Q: What is the target, and where does the binder sit?

A: It is a macro domain-containing protein from Ruminococcus albus, possibly just one domain of it. An 83-residue minibinder lays its second and third helices against a mostly helical patch.

Q: The target sequence is MKNMIILKGDLLETPFEIIAHQVNCQGKMASGVAKQIRKKFPWAYSDYMSALEQHGADFMFGKSQIINQNGHTIFNIFGQYNYGYDGKQYTSYEDLESGFVEAINNYRKNIDIDISTQITVTIPYKIGCDRGGGDWSIVKAILESIEKLFNVVFVAYKLEQ

The starting binder is MTFEEFMEKKVKEFYEELKGLNIEEAKKYKSEFLEEFVKEFLEYEKENPDDPDPEDIFDKQVFIALKIYRIRIEELKRKEKKQ

Co-folded model of the target and the binder:
Amino acid sequence: MKNMIILKGDLLETPFEIIAHQVNCQGKMASGVAKQIRKKFPWAYSDYMSALEQHGADFMFGKSQIINQNGHTIFNIFGQYNYGYDGKQYTSYEDLESGFVEAINNYRKNIDIDISTQITVTIPYKIGCDRGGGDWSIVKAILESIEKLFNVVFVAYKLEQ
Amino acid sequence: MTFEEFMEKKVKEFYEELKGLNIEEAKKYKSEFLEEFVKEFLEYEKENPDDPDPEDIFDKQVFIALKIYRIRIEELKRKEKKQ
């Protein structure tokens, strides 16, 4: 069985089209990868805030958004309801999985391809496991299951420092 | 003028500009406004590293602008149905 690809480098400088990250349902992109995505891709932040204003946290939890602009595609994966800086677990494994599957399926529909066409999705290394408080062994297993079932290659970027 | 007053002024200008726009113009303006609003916030942070926490002020004003936008779009859609 193939292991997930892990690269050293800056996720936001990836040559791959698709960048996915986990977001909360409280309208905060104030730290970590989310803050950098807001800076580089303000349209992804705009759509994130719009969805929460229009639909609310309960509706968005477990869902996703796909934002395509200027040759970049951002997946906002609503895998956590709340947020915090206290080390508690905010990541919901079921909702992270649901959000990724939704995003992958909708991306394929958007560009008129089916499961026979492999897609590459880049992610931050240990997505959902820092501020989200998830267990990387569990998240990694979920994502590797998605690779197999949905013909996806995840490429996780780990910062050298 | 304080950072909060500046942000509030920008959102009031957004509200006033929306009054003269149709649905397609409003969608374009909303996108341009929010992109510029993010840039203005980030420039403020860079220039004012000692300000303790402007993030909550910024996010609050973004939600207000988006609520103004959604209410206006709904109003415009109702006017189109009456025609």
């Amino acid at each position: 069985m193939k292991n997930m690809i892990i690269l050293k480098g800056d996720l936001l400088e990836t040559p791959f089209e698709i960048i996915a990250h986990q977001v909360n349902c409280q309208g905060k992109m104030a730290s970590g990868v989310a803050k950098q995505i807001r800076k580089k891709f303000p349209w992804a932040y705009s759509d994130y805030m719009s969805a929460l204003e229009q639909h609310g946290a309960d509706f968005m939890f477990g869902k996703s958004q796909i934002i395509n602009q200027n040759g970049h595609t951002i997946f906002n994966i609503f895998g956590q309801y709340n947020y915090g800086y206290d080390g508690k677990q905010y990541t919901s494994y079921e909702d992270l999985e649901s959000g990724f599957v939704e995003a992958i399926n909708n991306y394929r529909k958007n560009i008129d391809i089916d499961i026979s066409t492999q897609i590459t999705v880049t992610i931050p290394y240990k997505i959902g496991c820092d501020r989200g408080g998830g267990d990387w062994s569990i998240v990694k297993a979920i994502l590797e299951s998605i690779e197999k079932l949905f013909n996806v290659v995840f490429v996780a970027y780990k910062l050298e420092q | 003028m304080t950072f909060e007053e500046f942000m509030e002024k920008k959102v009031k200008e957004f509200y006033e500009e929306l009054k003269g726009l149709n649905i397609e113009e409003a969608k374009k303006y909303k996108s341009e406004f929010l992109e510029e609003f993010v840039k203005e916030f980030l420039e403020y942070e860079k220039e004012n590293p000692d300000d303790p926490d402007p993030e909550d002020i910024f996010d609050k004003q973004v939600f207000i602008a988006l609520k103004i936008y959604r209410i206006r779009i709904e109003e415009l859609k109702r006017k189109e149905k009456k025609q």

What is the evidence?

A: Every structure and binding outcome here is computed, not measured. Each binder mutant is compared with the parent, the best design so far.

Q: Take E to L at position 35, D to L at 59 and K to L at 67. E35 rests on target P42, D59 contacts target K28, Y45 and M49, and K67 grazes target E53. Does the hold change?

A: Yes, it is predicted to weaken greatly, with no reliable pose. Leucine cannot keep D59's salt bridge to K28 or hydrogen bond to Y45, though any of the mutations could be responsible.

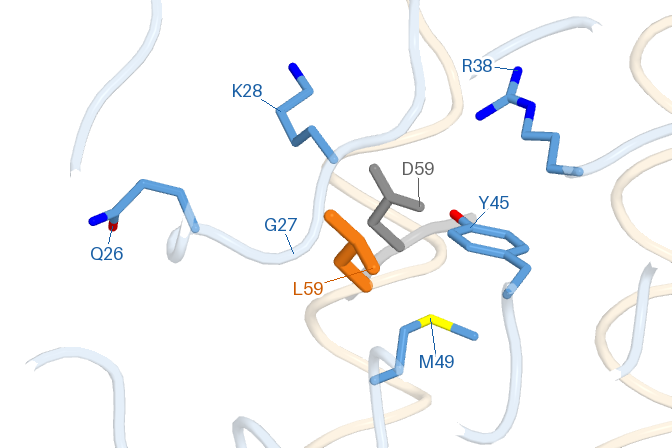
D59L near target K28, Y45 and M49, with the old side chain gray, the new orange and target residues blue. Here and below, any dashes link polar atoms that lie close in one sampled model; the text goes by what most predictions agree on, which may be fewer bonds.

Q: Try F to L at position 58, V to Q at 62 and K to Y at 67. F58 and V62 lie against target Y45, V62 also against M49, and K67 skims E53. Better or worse?

A: Predicted to be far worse, with no dependable placement. Less hydrophobic cover for target Y45 is one possible cause.

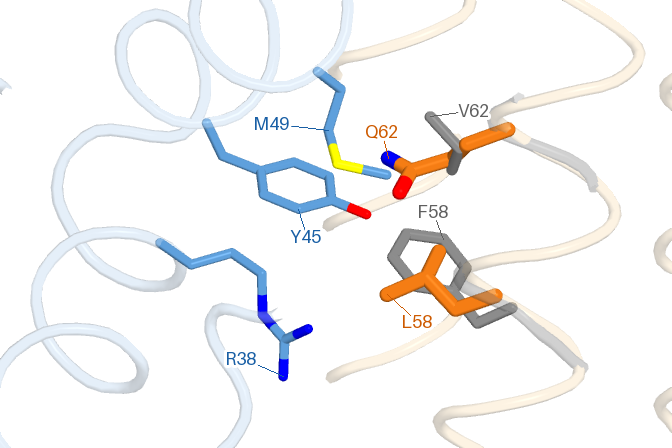
V62Q and F58L overlaid on the parent's pose, near target R38, Y45 and M49.

Q: What does L to A at position 34, which presses on target S46, do to affinity?

A: It raises predicted affinity greatly, and this mutant becomes the parent. Alanine only brushes target P42 and S46, but binder K30 gains a salt bridge to target D47, binder S31 a hydrogen bond to Q69, and binder K67 packing against E53. The smaller side chain probably lets the helix settle closer.

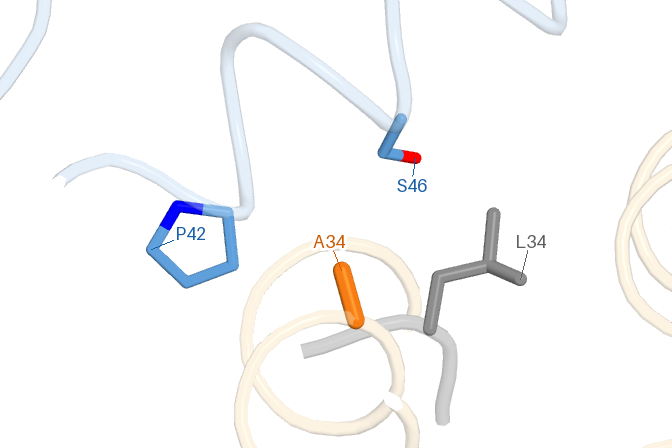
L34A beside target P42 and S46.

Q: Is binding lost with V to M at position 62, which sits on target Y45 and M49?

A: No, predicted binding is about the same, and the parent stays. Methionine keeps both partners, so a longer, flexible hydrophobic side chain seems to fit, although a few contacts shift elsewhere.

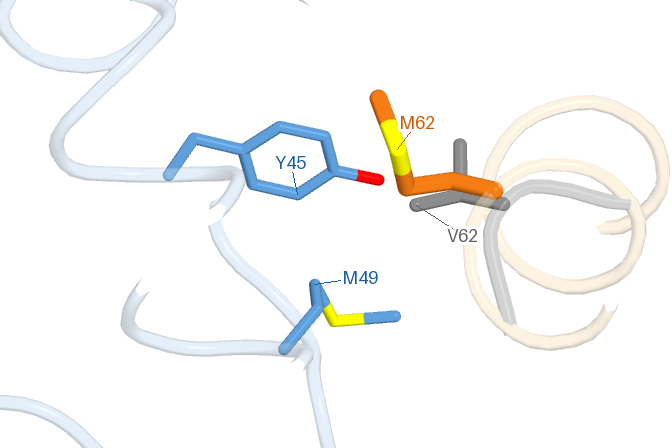
V62M beside target Y45 and M49.

Q: Imagine S to V at position 31, L to N at 42 and L to A at 66. S31 hydrogen-bonds to target Q69, while L42 lies on target K39 and L66 on M49. How does affinity compare?

A: Predicted affinity is higher, and all three carry forward in the new parent. V31 nestles against target W43 and Q69, N42 hardly reaches K39, and A66 meets S50 and E53. Binder K30 adds a hydrogen bond to target S46. Valine suits a tryptophan neighbor, but the credit cannot be divided.

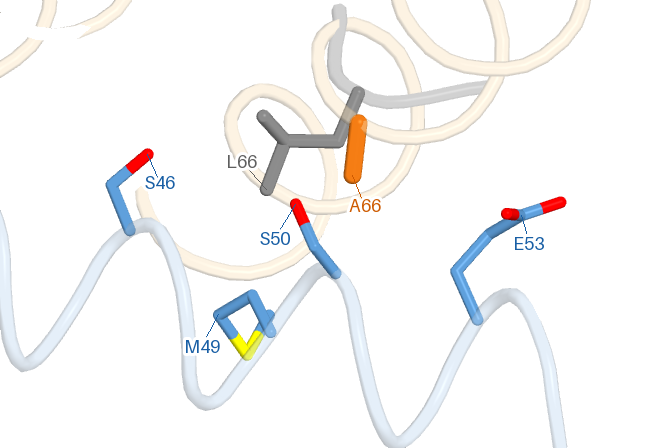
L66A among target S46, M49, S50 and E53.

Q: In this parent, does V to M at position 62, still on target Y45 and M49, reduce the hold?

A: No, the predicted hold is essentially unaffected, and valine stays. Methionine also reaches target S46, with no evident benefit.

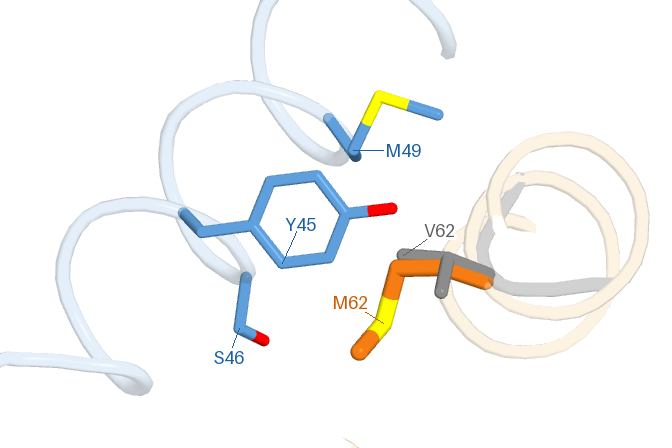
V62M near target Y45, S46 and M49.

Q: R70 lies along target E53 and Q54, forming a salt bridge with E53. With R to I at position 70, does the binder hold differently?

A: Yes, the modelled hold is much weaker. Isoleucine touches target S50 and Q54 but cannot pair with E53, and the lost charge probably matters. Binder K30 also loses its bond to target S46.

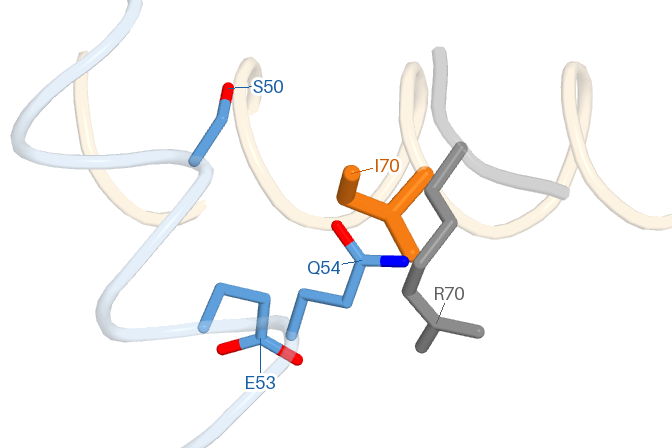
R70I near target S50, E53 and Q54.

Q: K30 hydrogen-bonds to target S46 and S50 and pairs with D47. Is K to Y at position 30 better or worse?

A: Far worse, by prediction. Tyrosine keeps the S50 bond and leans on target W43, but gives up the S46 bond and the salt bridge. This polar, acidic cluster apparently prefers lysine's charged amine.

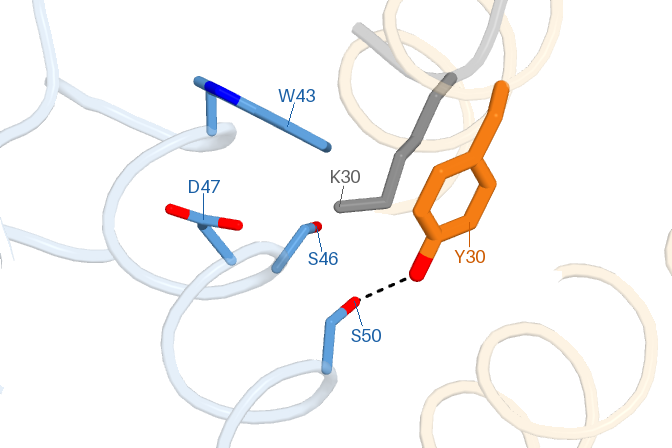
K30Y among target W43, S46, D47 and S50.

Q: F63 covers target M49 and E53. What does F to K at position 63 do to affinity?

A: It sharply reduces predicted affinity, leaving the pose uncertain. Lysine could in principle pair with E53, but the ring's broad hydrophobic contact with M49 seems more valuable.

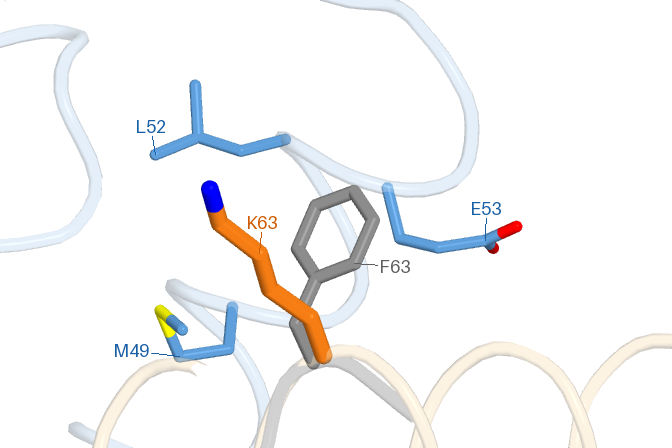
F63K overlaid on the parent's pose, near target M49, L52 and E53.

Q: Is binding lost with A to V at position 34, which now rests on target P42?

A: Yes, predicted binding declines. Valine touches target P42, W43 and S46, yet binder K30 loses its bond to S46. Like leucine earlier, it may prop the helix away. More contact at one position need not improve the whole interface.

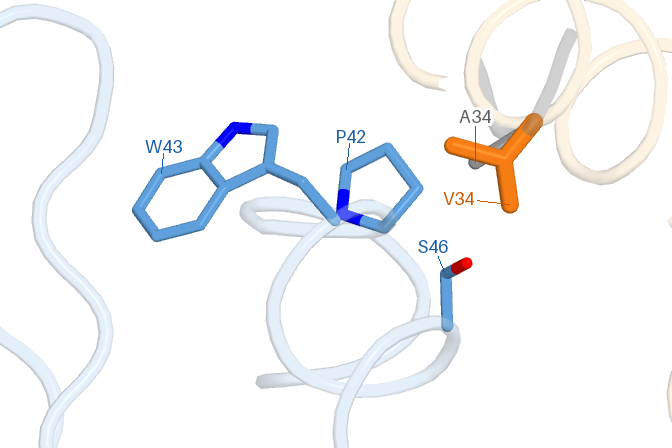
A34V beside target P42, W43 and S46.

Q: Imagine A to M at position 34, E to D at 35 and D to L at 56. The first two touch target P42, and D56 pairs with target K28. How does affinity compare?

A: It is predicted to be much lower, with no trustworthy pose. Crowding at 34 and the lost salt bridge are both plausible causes, and the shorter acid at 35 may contribute.

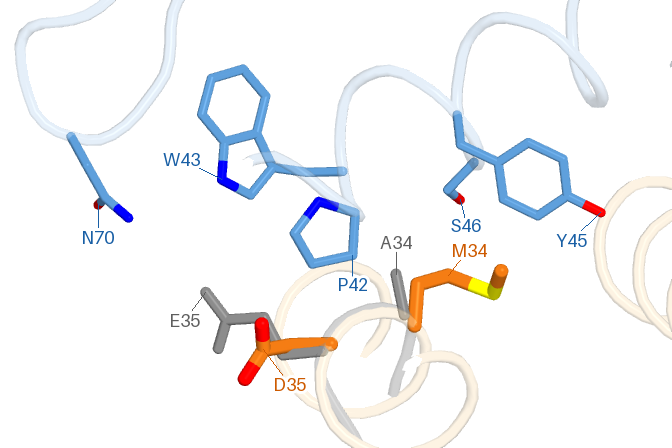
A34M and E35D overlaid on the parent's pose, near target P42, W43 and S46.

Q: Consider E to A at position 45, D to Y at 56 and K to V at 67. E45 pairs with target K35, D56 pairs with K28, and K67 lies on E53. Is the hold reduced?

A: Yes, greatly in the prediction, and no clear pose emerges. Removing two acids that face target lysines could explain it, but no mutation is isolated.

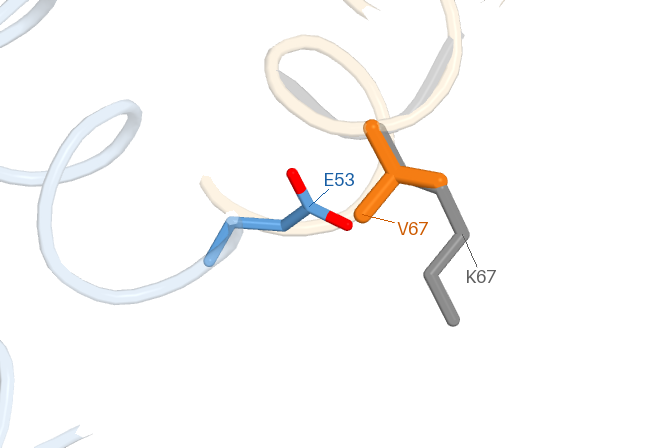
K67V overlaid on the parent's pose, beside target E53.

Q: Take E to V at position 35, E to D at 55 and A to N at 66. E35 touches target P42, E55 touches A30 and pairs with R38, and A66 meets S50 and E53. Does the hold change?

A: Yes, the computed hold is far weaker. D55 and N66 keep the same partners, while V35 shifts to target W43. Binder K30 loses its salt bridge to target D47, and binder V31 leaves Q69, suggesting that the second helix sits less well.

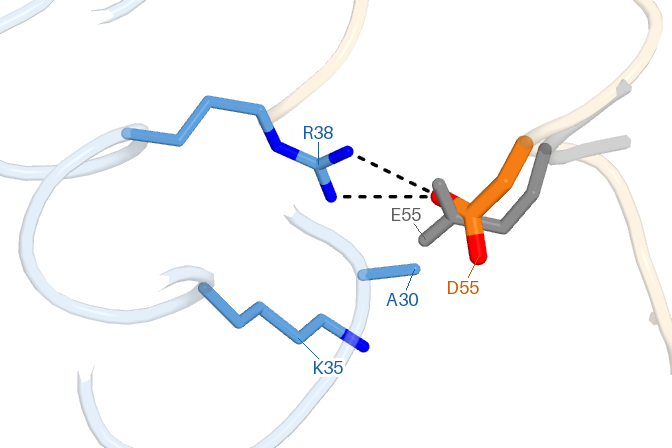
E55D near target A30, K35 and R38.

Q: Try Y to K at position 15, E to D at 35 and N to L at 42. Y15 has no steady target contact, E35 touches target P42, and N42 grazes K39. Better or worse?

A: Predicted to be much worse, without a credible pose. Earlier parents had leucine at 42, so suspicion leans toward the shortened acid or an effect of position 15 on the binder's fold.

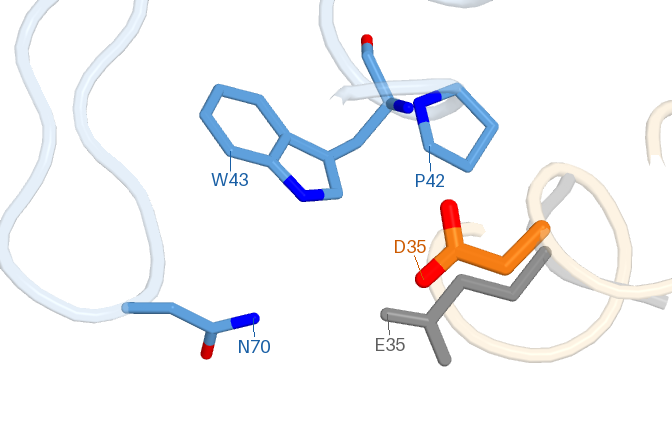
E35D overlaid on the parent's pose, near target P42, W43 and N70.

Q: What does V to P at position 62, against target Y45 and M49, do to affinity?

A: Predicted affinity falls steeply, and placement is unreliable. Proline lacks the backbone hydrogen needed for helical bonding, so it probably distorts the third helix.

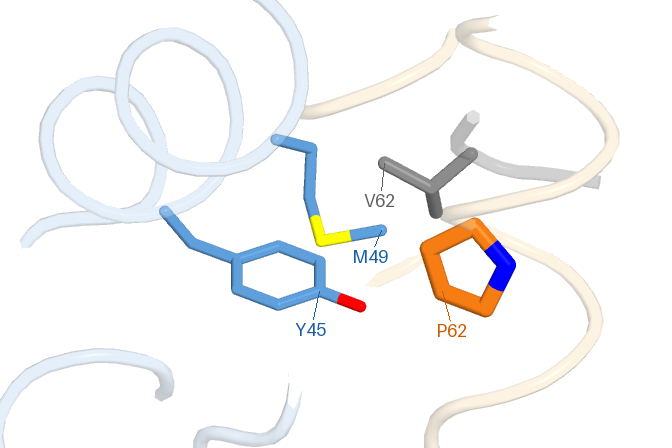
V62P beside target Y45 and M49.

Q: Is binding lost with E to M at position 35, which rests on target P42?

A: Yes, predicted binding drops heavily, with no convincing pose. The modest P42 contact does not explain this. Every mutant that changes E35 fares badly, though only this one changes it alone.

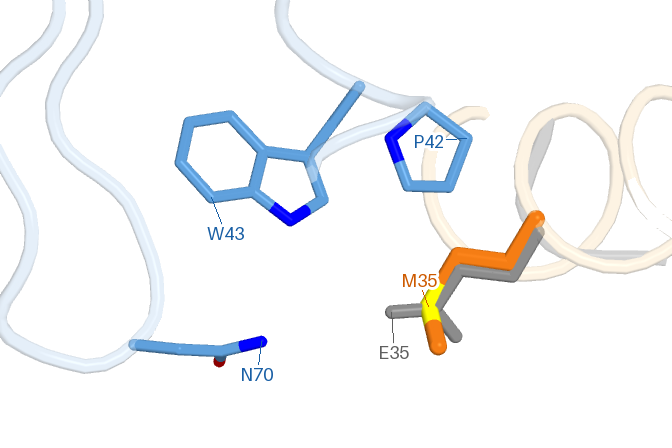
E35M overlaid on the parent's pose, near target P42, W43 and N70.

Q: Imagine only E to F at position 45, where glutamate pairs with target K35. How does affinity compare?

A: Expected affinity is far lower, and the pose is unresolved. Phenylalanine cannot form the salt bridge, which likely helps anchor this end of the helix.

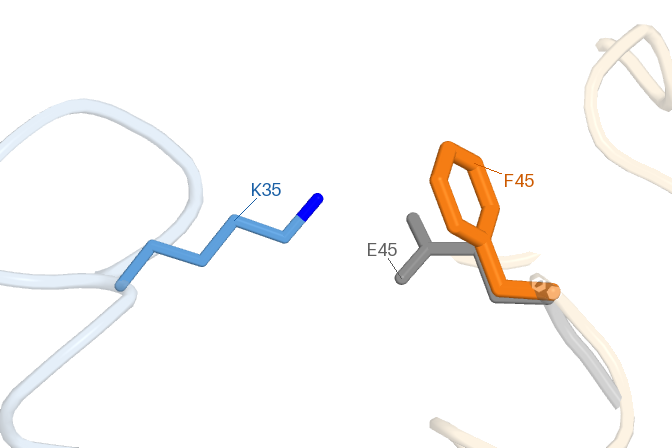
E45F overlaid on the parent's pose, beside target K35.

Q: Which design is best overall?

A: The one combining L to A at position 34, S to V at 31, L to N at 42 and L to A at 66. It has a confidently modelled interface and is predicted to bind far better than the start.

Its sequence is MTFEEFMEKKVKEFYEELKGLNIEEAKKYKVEFAEEFVKEFNEYEKENPDDPDPEDIFDKQVFIAAKIYRIRIEELKRKEKKQ

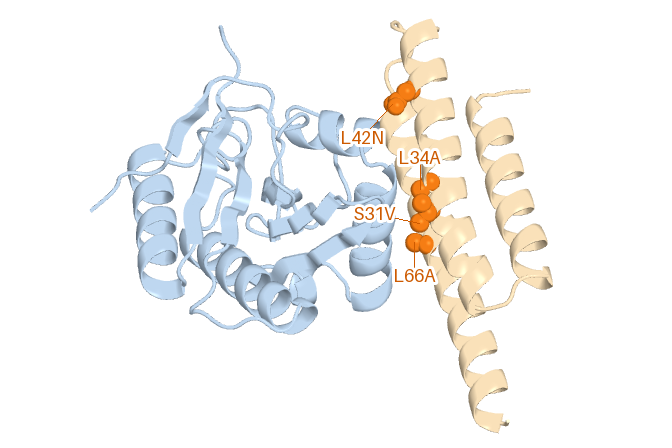
The final complex, with the target pale blue, the binder pale orange and side chains changed from the start as orange spheres.

Q: What does this target want from a binder?

A: The predictions favor a hydrophobic center surrounded by matched charges. Binder F58, F63 and valine or methionine at 62 cover target Y45 and M49. Binder K30 pairs with target D47, R70 with E53, and E45 with K35. Binder acids at 55, 56 and 59 face target R38 and K28, though these and F58 are changed only in combinations.

The predictions also favor alanine at binder position 34 and glutamate at 35, with V31, N42 and A66 supported as a group. They argue against bulk at 34, proline at 62, lysine at 63, and trading the charges at 30, 45 or 70 for hydrophobic side chains.